The target is a transcriptional repressor from Bacteroidota, possibly a single domain of it.

Target sequence: MTKDIESTLKSKNINPTAMRLLVLDFLTKQTSAISLNDLEKGMGPSDRITLYRTLKTFEDKGLVHSIEDGTGATKYALCDIGCDGENHHDLHVHFYCNSCKETFCLPNTKIPEIALPAGFEPQEMNLIIKGICELCSH

Starting nanobody, numbered sequentially along the chain: EVQLQASGGGLVQAGGSLRLSCAASRSLSINAPMGWYRQAPGKQRELVASILRDDRTKYPDSVKGRFAISRDNAENTVYLQMNSLKPEDTAVYYCNTRNRNAEKFWGQGTQVTVSS

Folding the sequences together gives this model.
């Protein structure tokens, strides 16, 4: 089962330009969420504004999501395939490792149901757990 | 999806040394964190060495000072040097990383057998 970068873009109504193909390919190889700076370093000589606009297009079309992990830099990660094609809430658990400084998506970890005051309607929830990841333990 | 394949195991006498290699089926990001694991019969898989993005290494007390993890990013390969081997080091050894969702996909490991 080989992912087709071009078909992935088309499935999200994103016209597959050369830059978009390269950025998506880079994102599929990452082992953690990455910042715009990380993308800029990984893409070599490229225009930072064009990279930012590419990430925003991917986010607007539901291909990536942004993460505020408390480090001051926005991180980006590919959305999981299982959420496509349905009305899913953007309910994500993210983990930040204080030792290796990596940020991960934990899509299989359930966010607990949270009671809100009467009249409050949630539209987005993001849970950041900070701790020590498995590779940094012992 | 990346799969990691460990190799270099074998039969060795107690006190001996082995060097394991871990090759990736596809390119990984530069300095991706990597781990070596082992599983003896009837026991859970345990982490025995890790190397982080900034090249820090970590080891449990049971192997500290005897095992050394290293990597060669140009070759996309991670190594585990095992010295002063003991019979209790007998296990199948695996290497792995995690994807951005903290998932691991285990390949076949390499058998290390340490005879007394």

All structures and binding outcomes here are computed predictions, and none has been measured.

What happens when the binder takes Ile30Ser and Pro33Ala in CDR1, where Ile30 has no steady target contact and Pro33 only grazes target Thr31 and Leu135? The pair is predicted to improve binding, and the variant becomes the working design. Ser30 stays uninvolved and Ala33 brushes target Glu102 and Leu135, while binder Arg53 and Arg56 lose polar contacts. The contacts do not explain the gain.

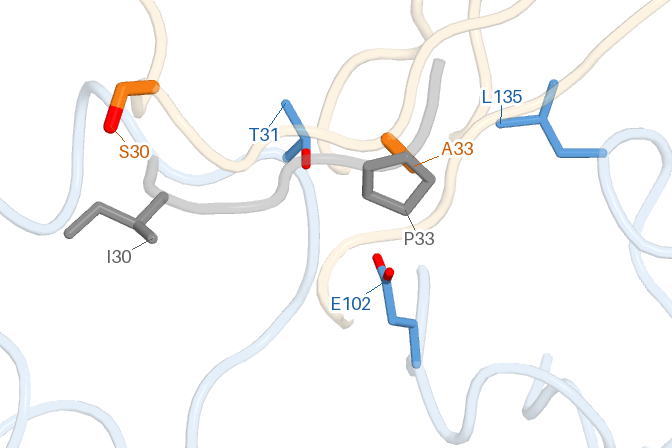
Pro33Ala and Ile30Ser near target Thr31, Glu102 and Leu135, with old side chains gray, new ones orange and target residues blue. The close-ups each come from a single predicted structure, whose polar contacts are dashed; a bond that most other predictions lack is treated as absent in the text.

Binder Arg53 in CDR2 now hydrogen-bonds to target Ser32 and rests against Glu102. What does Arg53Lys do? It is computed to be favorable and is carried forward. Lys53 gives up the hydrogen bond but stays against Glu102, and binder Arg100 gains a backbone hydrogen bond with target Thr31. A slimmer positive side chain may let the neighboring loops settle better.

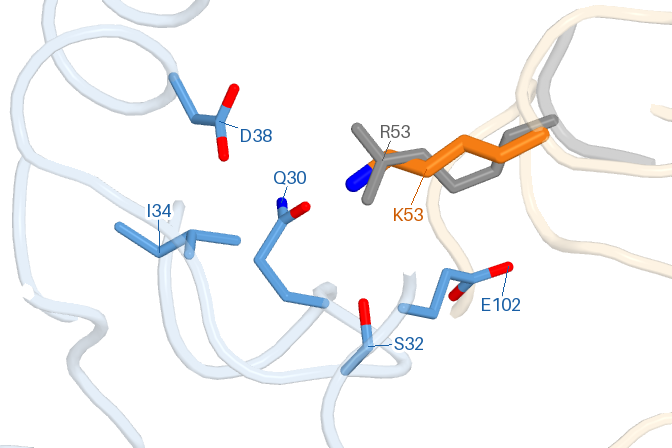
Arg53Lys with target Ser32, Ile34 and Glu102.

How does CDR3 respond to Arg100Pro, Glu103Arg and Lys104Gln? Binder Arg100 lies against target Thr31, Ser32 and Leu78, forms a salt bridge with Asp80 and makes backbone hydrogen bonds with Thr31 and Cys105. Binder Glu103 has no steady partner, and Lys104 leans on target Glu134.

Together the substitutions are predicted to strengthen binding, so all three join the working design. Pro100 nestles against target Gln30, Thr31, Ser32 and Ala77 and keeps the Cys105 bond, while Arg103 and Gln104 make little or no contact. Binder Ala33 and Arg98 gain hydrogen bonds to target Thr31, and the salt bridge with target Glu102 passes from Arg98 to Lys53. Proline may stiffen the loop in a fitting shape, though its contribution is not isolated.

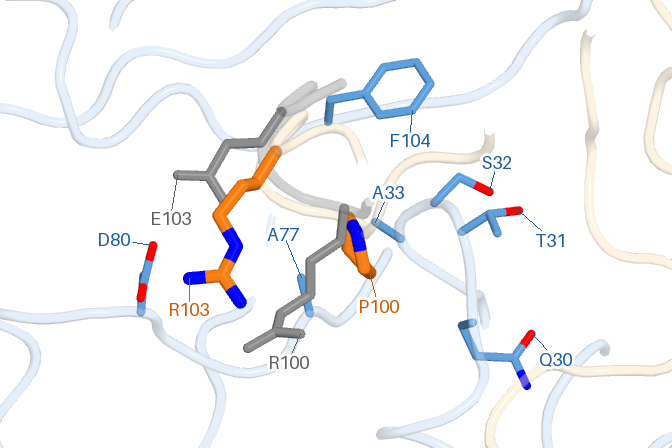
Arg100Pro and Glu103Arg with target Gln30, Thr31, Ser32, Ala77 and Asp80.

What follows from Ser27Thr, Ala33Trp and Leu52Phe? Binder Ser27 skims target Thr28 and Lys29, Ala33 bonds through its backbone to target Thr31, and Leu52 sits against target Cys100 and Cys136. This variant is predicted to impair binding severely and is set aside. No reliable bound arrangement emerges. The two new aromatic side chains may be too bulky, but neither can be blamed individually.

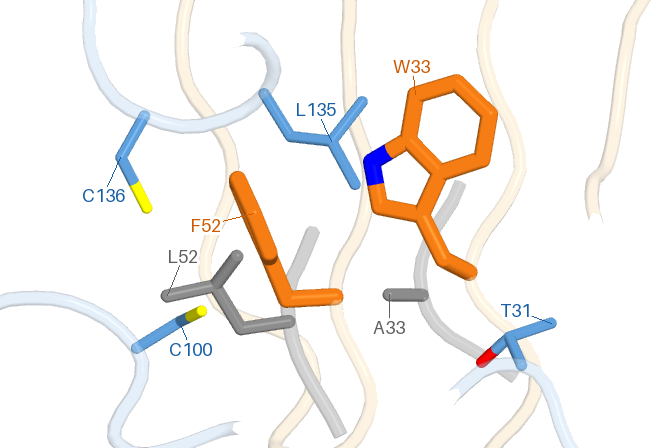
Leu52Phe and Ala33Trp with target Thr31, Cys100, Leu135 and Cys136.

Binder Arg26 and Leu28 lightly touch target Lys29, with Leu28 also reaching Thr31, and binder Lys53 pairs with target Glu102. What is the effect of Arg26Ala, Leu28Ala and Lys53Asn? Binding is predicted to weaken sharply, leaving the working design unchanged. The binder cannot be placed with confidence. Neutral asparagine cannot form the salt bridge, and the alanines may also remove support from CDR1.

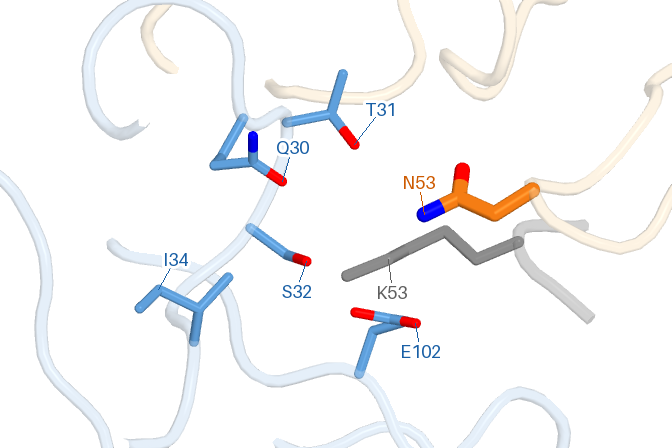
Lys53Asn with target Thr31, Ser32 and Glu102.

What about Met34Ile, at a CDR1 residue that only brushes target Leu135? On its own it is computed to be highly unfavorable, and methionine stays. Ile34 touches Leu135 just as lightly, but despite new contacts elsewhere, binder Ala33, Leu52 and Lys58 lose their links to target Thr31, Cys100 and Ser99, respectively. Position 34 usually faces a nanobody's core, so a branched side chain probably shifts the loops above it.

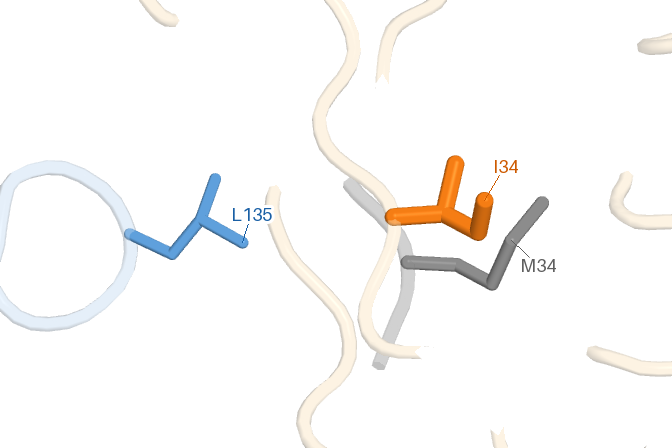
Met34Ile beside target Leu135.

How do Ser27Asn and Gln104Met fare, given that binder Ser27 grazes target Thr28 and Lys29 and binder Gln104 grazes target Glu134? They are predicted to impair binding and are not kept. Asn27 brushes only Lys29, while Met104 and binder Tyr37 engage Glu134. Binder Arg98 loses its salt bridge to that glutamate and its hydrogen bond to target Thr31, which may outweigh the added packing.

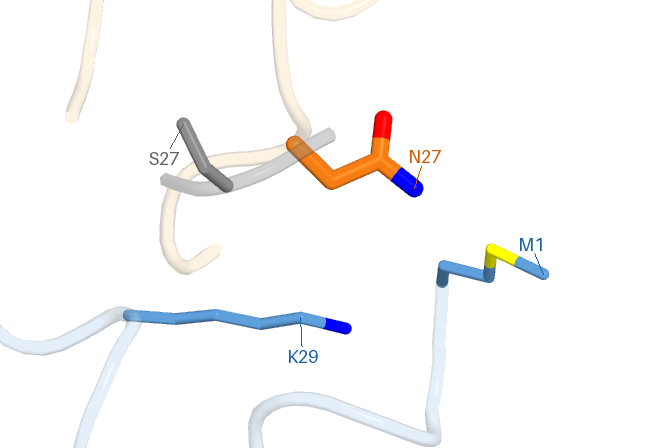
Ser27Asn with target Met1 and Lys29.

Binder Arg98 in CDR3 bonds to the backbone of target Thr31, lies along Phe104 and Leu135 and pairs with Glu134, while binder Leu28 skims target Lys29 and Thr31. What comes of Leu28Ile with Arg98Asn? The pair is predicted to weaken binding greatly and is dropped. Ile28 makes the same faint contacts. Asn98 keeps the packing but neither polar link, and binder Lys53 loses its salt bridge. Asparagine likely lacks the reach and charge needed, although Ile28 may contribute.

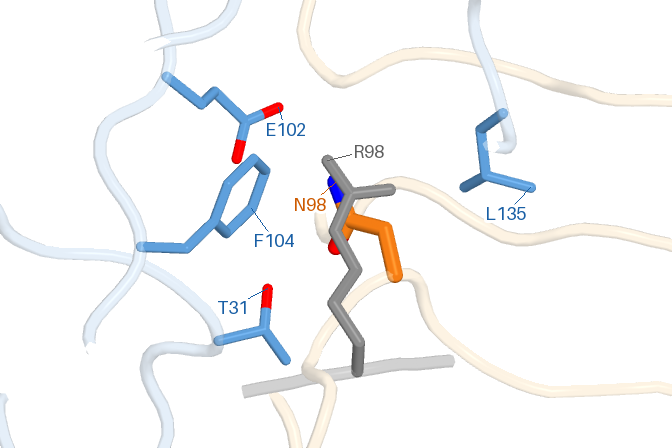
Arg98Asn with target Thr31, Glu102, Phe104 and Leu135, the old binder overlaid on the new pose.

What does Ala32Asp do at a CDR1 position in light contact with target Thr31? This single substitution is computed to be strongly unfavorable, so alanine remains. The prediction yields no dependable complex. A larger side chain may crowd the approach to Thr31, and a carboxylate would be costly to bury there.

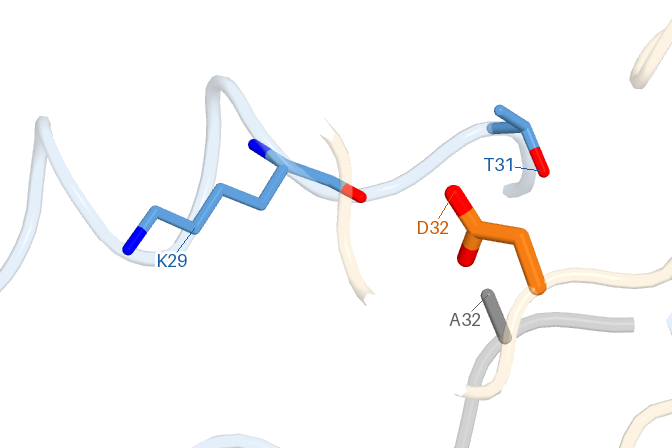
Ala32Asp with target Lys29 and Thr31.

And Leu28Ala, Ala32Trp and Leu52Phe together? Binder Leu28 and Ala32 both graze target Thr31, Leu28 also meets Lys29, and binder Leu52 rests on target Cys100 and Cys136. A large predicted weakening of binding rules this variant out. Ala28 brushes only Lys29, Trp32 presses on Thr31, and Phe52 adds target Leu135 to its contacts. However, binder Ser29 loses its backbone bond with target Lys29, and Lys53 its salt bridge. The rings may gain contact at the price of displacing their neighbors.

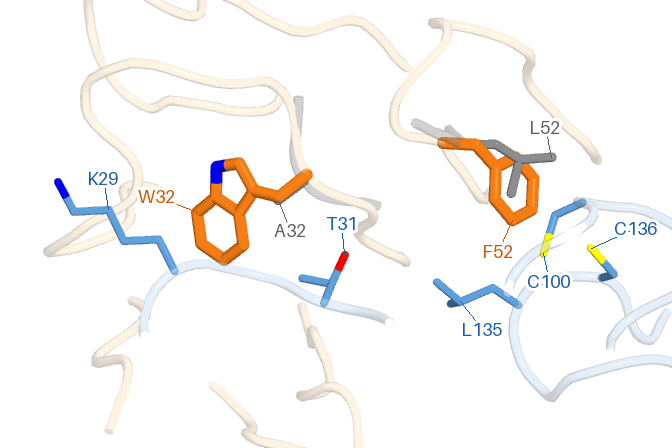
Leu52Phe and Ala32Trp with target Lys29, Thr31, Cys100, Leu135 and Cys136.

In CDR2, binder Ser50 touches target Leu135 and bonds to its backbone, and Arg56 bonds to the backbone of target Ser99. What happens with Ser50Ile and Arg56Lys, plus Leu28Tyr at the light contact with target Lys29 and Thr31? The combination is predicted to impair binding heavily and is discarded. Where the binder sits becomes uncertain. Isoleucine adds bulk and removes a hydrogen-bonding hydroxyl, a plausible cause that cannot be separated from the other substitutions.

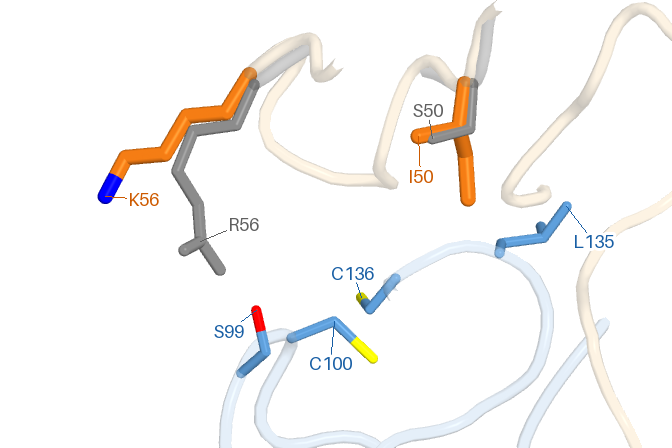
Ser50Ile and Arg56Lys with target Ser99, Cys100, Leu135 and Cys136, the variant overlaid on the earlier design's pose.

What is the result of Ser27Tyr, Gly35Val and Arg98Tyr? Binder Ser27 skims target Thr28 and Lys29, Gly35 skims target Leu135, and Arg98 spans target Thr31, Phe104, Glu134 and Leu135. The set is computed to be very unfavorable, and the working design stands. No trustworthy binding mode is found. Tyrosine cannot replace the charge of Arg98, and valine may take up room that Leu135 needs.

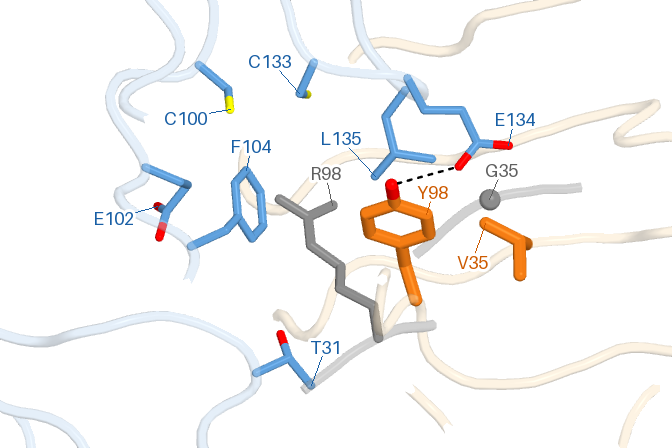
Arg98Tyr and Gly35Val with target Thr31, Phe104, Glu134 and Leu135.

Binder Ser27 is in slight contact with target Thr28 and Lys29, as is binder Ala32 with target Thr31. How do Ser27Asp and Ala32Asn change things? They are predicted to weaken binding substantially and are not adopted. Asp27 forms a salt bridge with Lys29, and Asn32 hydrogen-bonds to Lys29 and Thr31. Yet binder Ser29 and Ala33 lose their backbone bonds to those same residues, and Lys58 lets go of target Ser99. The new bonds seem to displace a better arrangement.

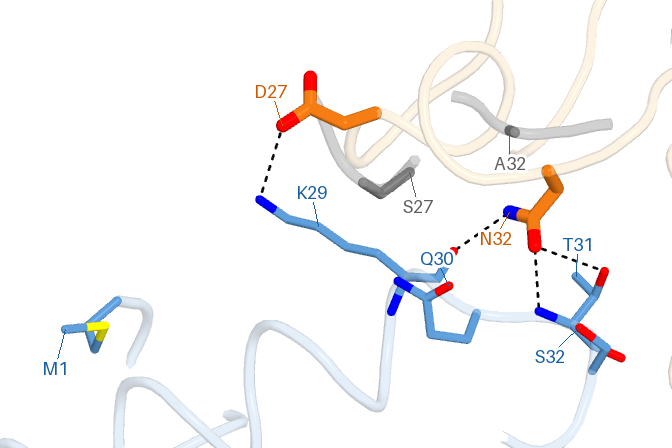
Ala32Asn and Ser27Asp with target Lys29, Gln30 and Thr31.

What of Arg26Ile, Ser27Tyr and Thr97Ser, where binder Arg26 and Ser27 graze the target around Lys29 and binder Thr97 grazes target Thr31? This variant is predicted to impair binding markedly and is left behind. Ile26 brushes target Met1 instead, and the other two keep their faint contacts. Binder Ala33, Leu52 and Lys58 lose links to target Thr31, Cys100 and Ser99, which suggests an indirect shift of the loops.

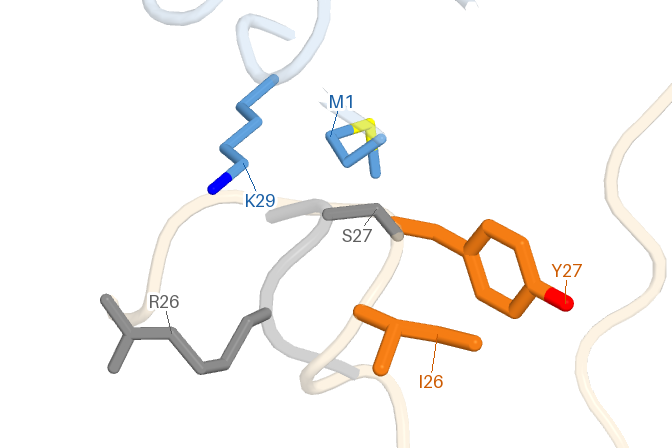
Ser27Tyr and Arg26Ile with target Met1 and Lys29.

How does the design take Asn99Val, Asn101Phe and Gln104Tyr in CDR3? Binder Asn101 bonds to the backbone of target Leu78 and lies against Asp80 and Pro107. Binder Asn99 skims target Gln30, Thr31 and Phe104, and binder Gln104 skims target Glu134.

The three are computed to be strongly unfavorable and are not retained. Val99 stays in light contact, Phe101 meets target Leu78, Cys79 and Asp80 without the hydrogen bond, and Tyr104 bonds to Glu134. Binder Ala33 and Arg98 both lose their bonds to target Thr31, and the new contacts apparently do not compensate.

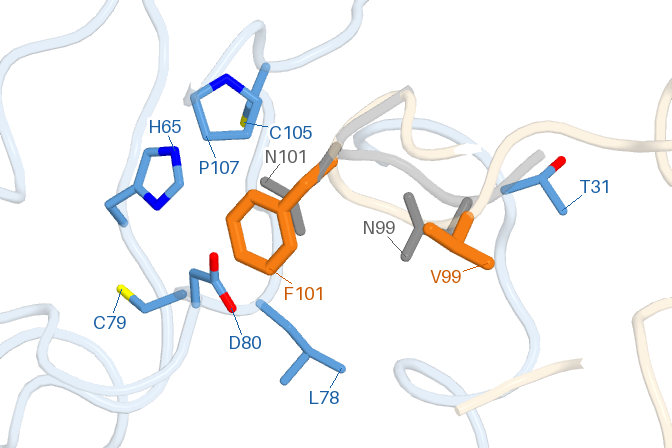
Asn101Phe and Asn99Val with target Thr31, Leu78, Cys79, Asp80 and Pro107.

The best design overall carries Ile30Ser, Pro33Ala, Arg53Lys, Arg100Pro, Glu103Arg and Lys104Gln. It is predicted to bind far better than the starting nanobody, with a confidently modelled interface.

Its sequence: EVQLQASGGGLVQAGGSLRLSCAASRSLSSNAAMGWYRQAPGKQRELVASILKDDRTKYPDSVKGRFAISRDNAENTVYLQMNSLKPEDTAVYYCNTRNPNARQFWGQGTQVTVSS

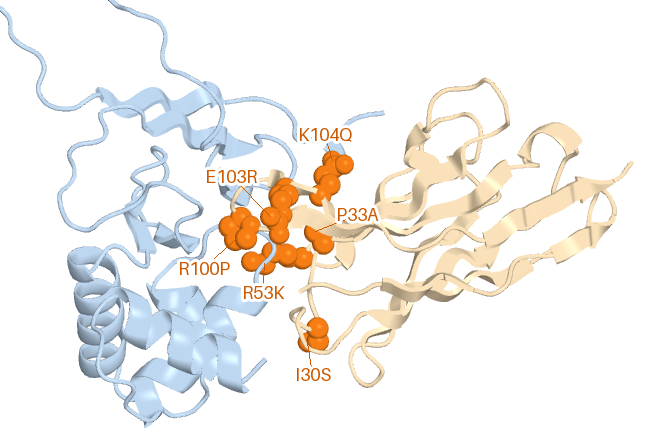
The whole final complex, with the target pale blue, the binder pale orange and side chains that differ from the start as orange spheres.

For this target, the predictions favor a CDR1 whose Ser29 and Ala33 make backbone hydrogen bonds to target Lys29 and Thr31, with a small alanine at binder position 32 and an unbranched methionine at 34. They favor positive charges facing the target's glutamates: Lys53 for Glu102, and a long Arg98 that reaches both Glu134 and Thr31. Binder Leu47, Ser50 and Leu52 cover the target's Leu135, Cys100 and Cys136 patch with modestly sized side chains, while Arg56 and Lys58 donate hydrogen bonds to target Ser99. In CDR3, compact Pro100 fits against target Gln30 to Ser32, and polar Asn101 bonds to the Leu78 backbone.

The predictions disfavor aspartate at binder position 32 and isoleucine at 34. Less certainly, since these were tested only in combinations, they argue against added aromatic bulk, removing the charge at 53 or 98, and new contacts gained at the expense of the hydrogen bonds to target Lys29 and Thr31.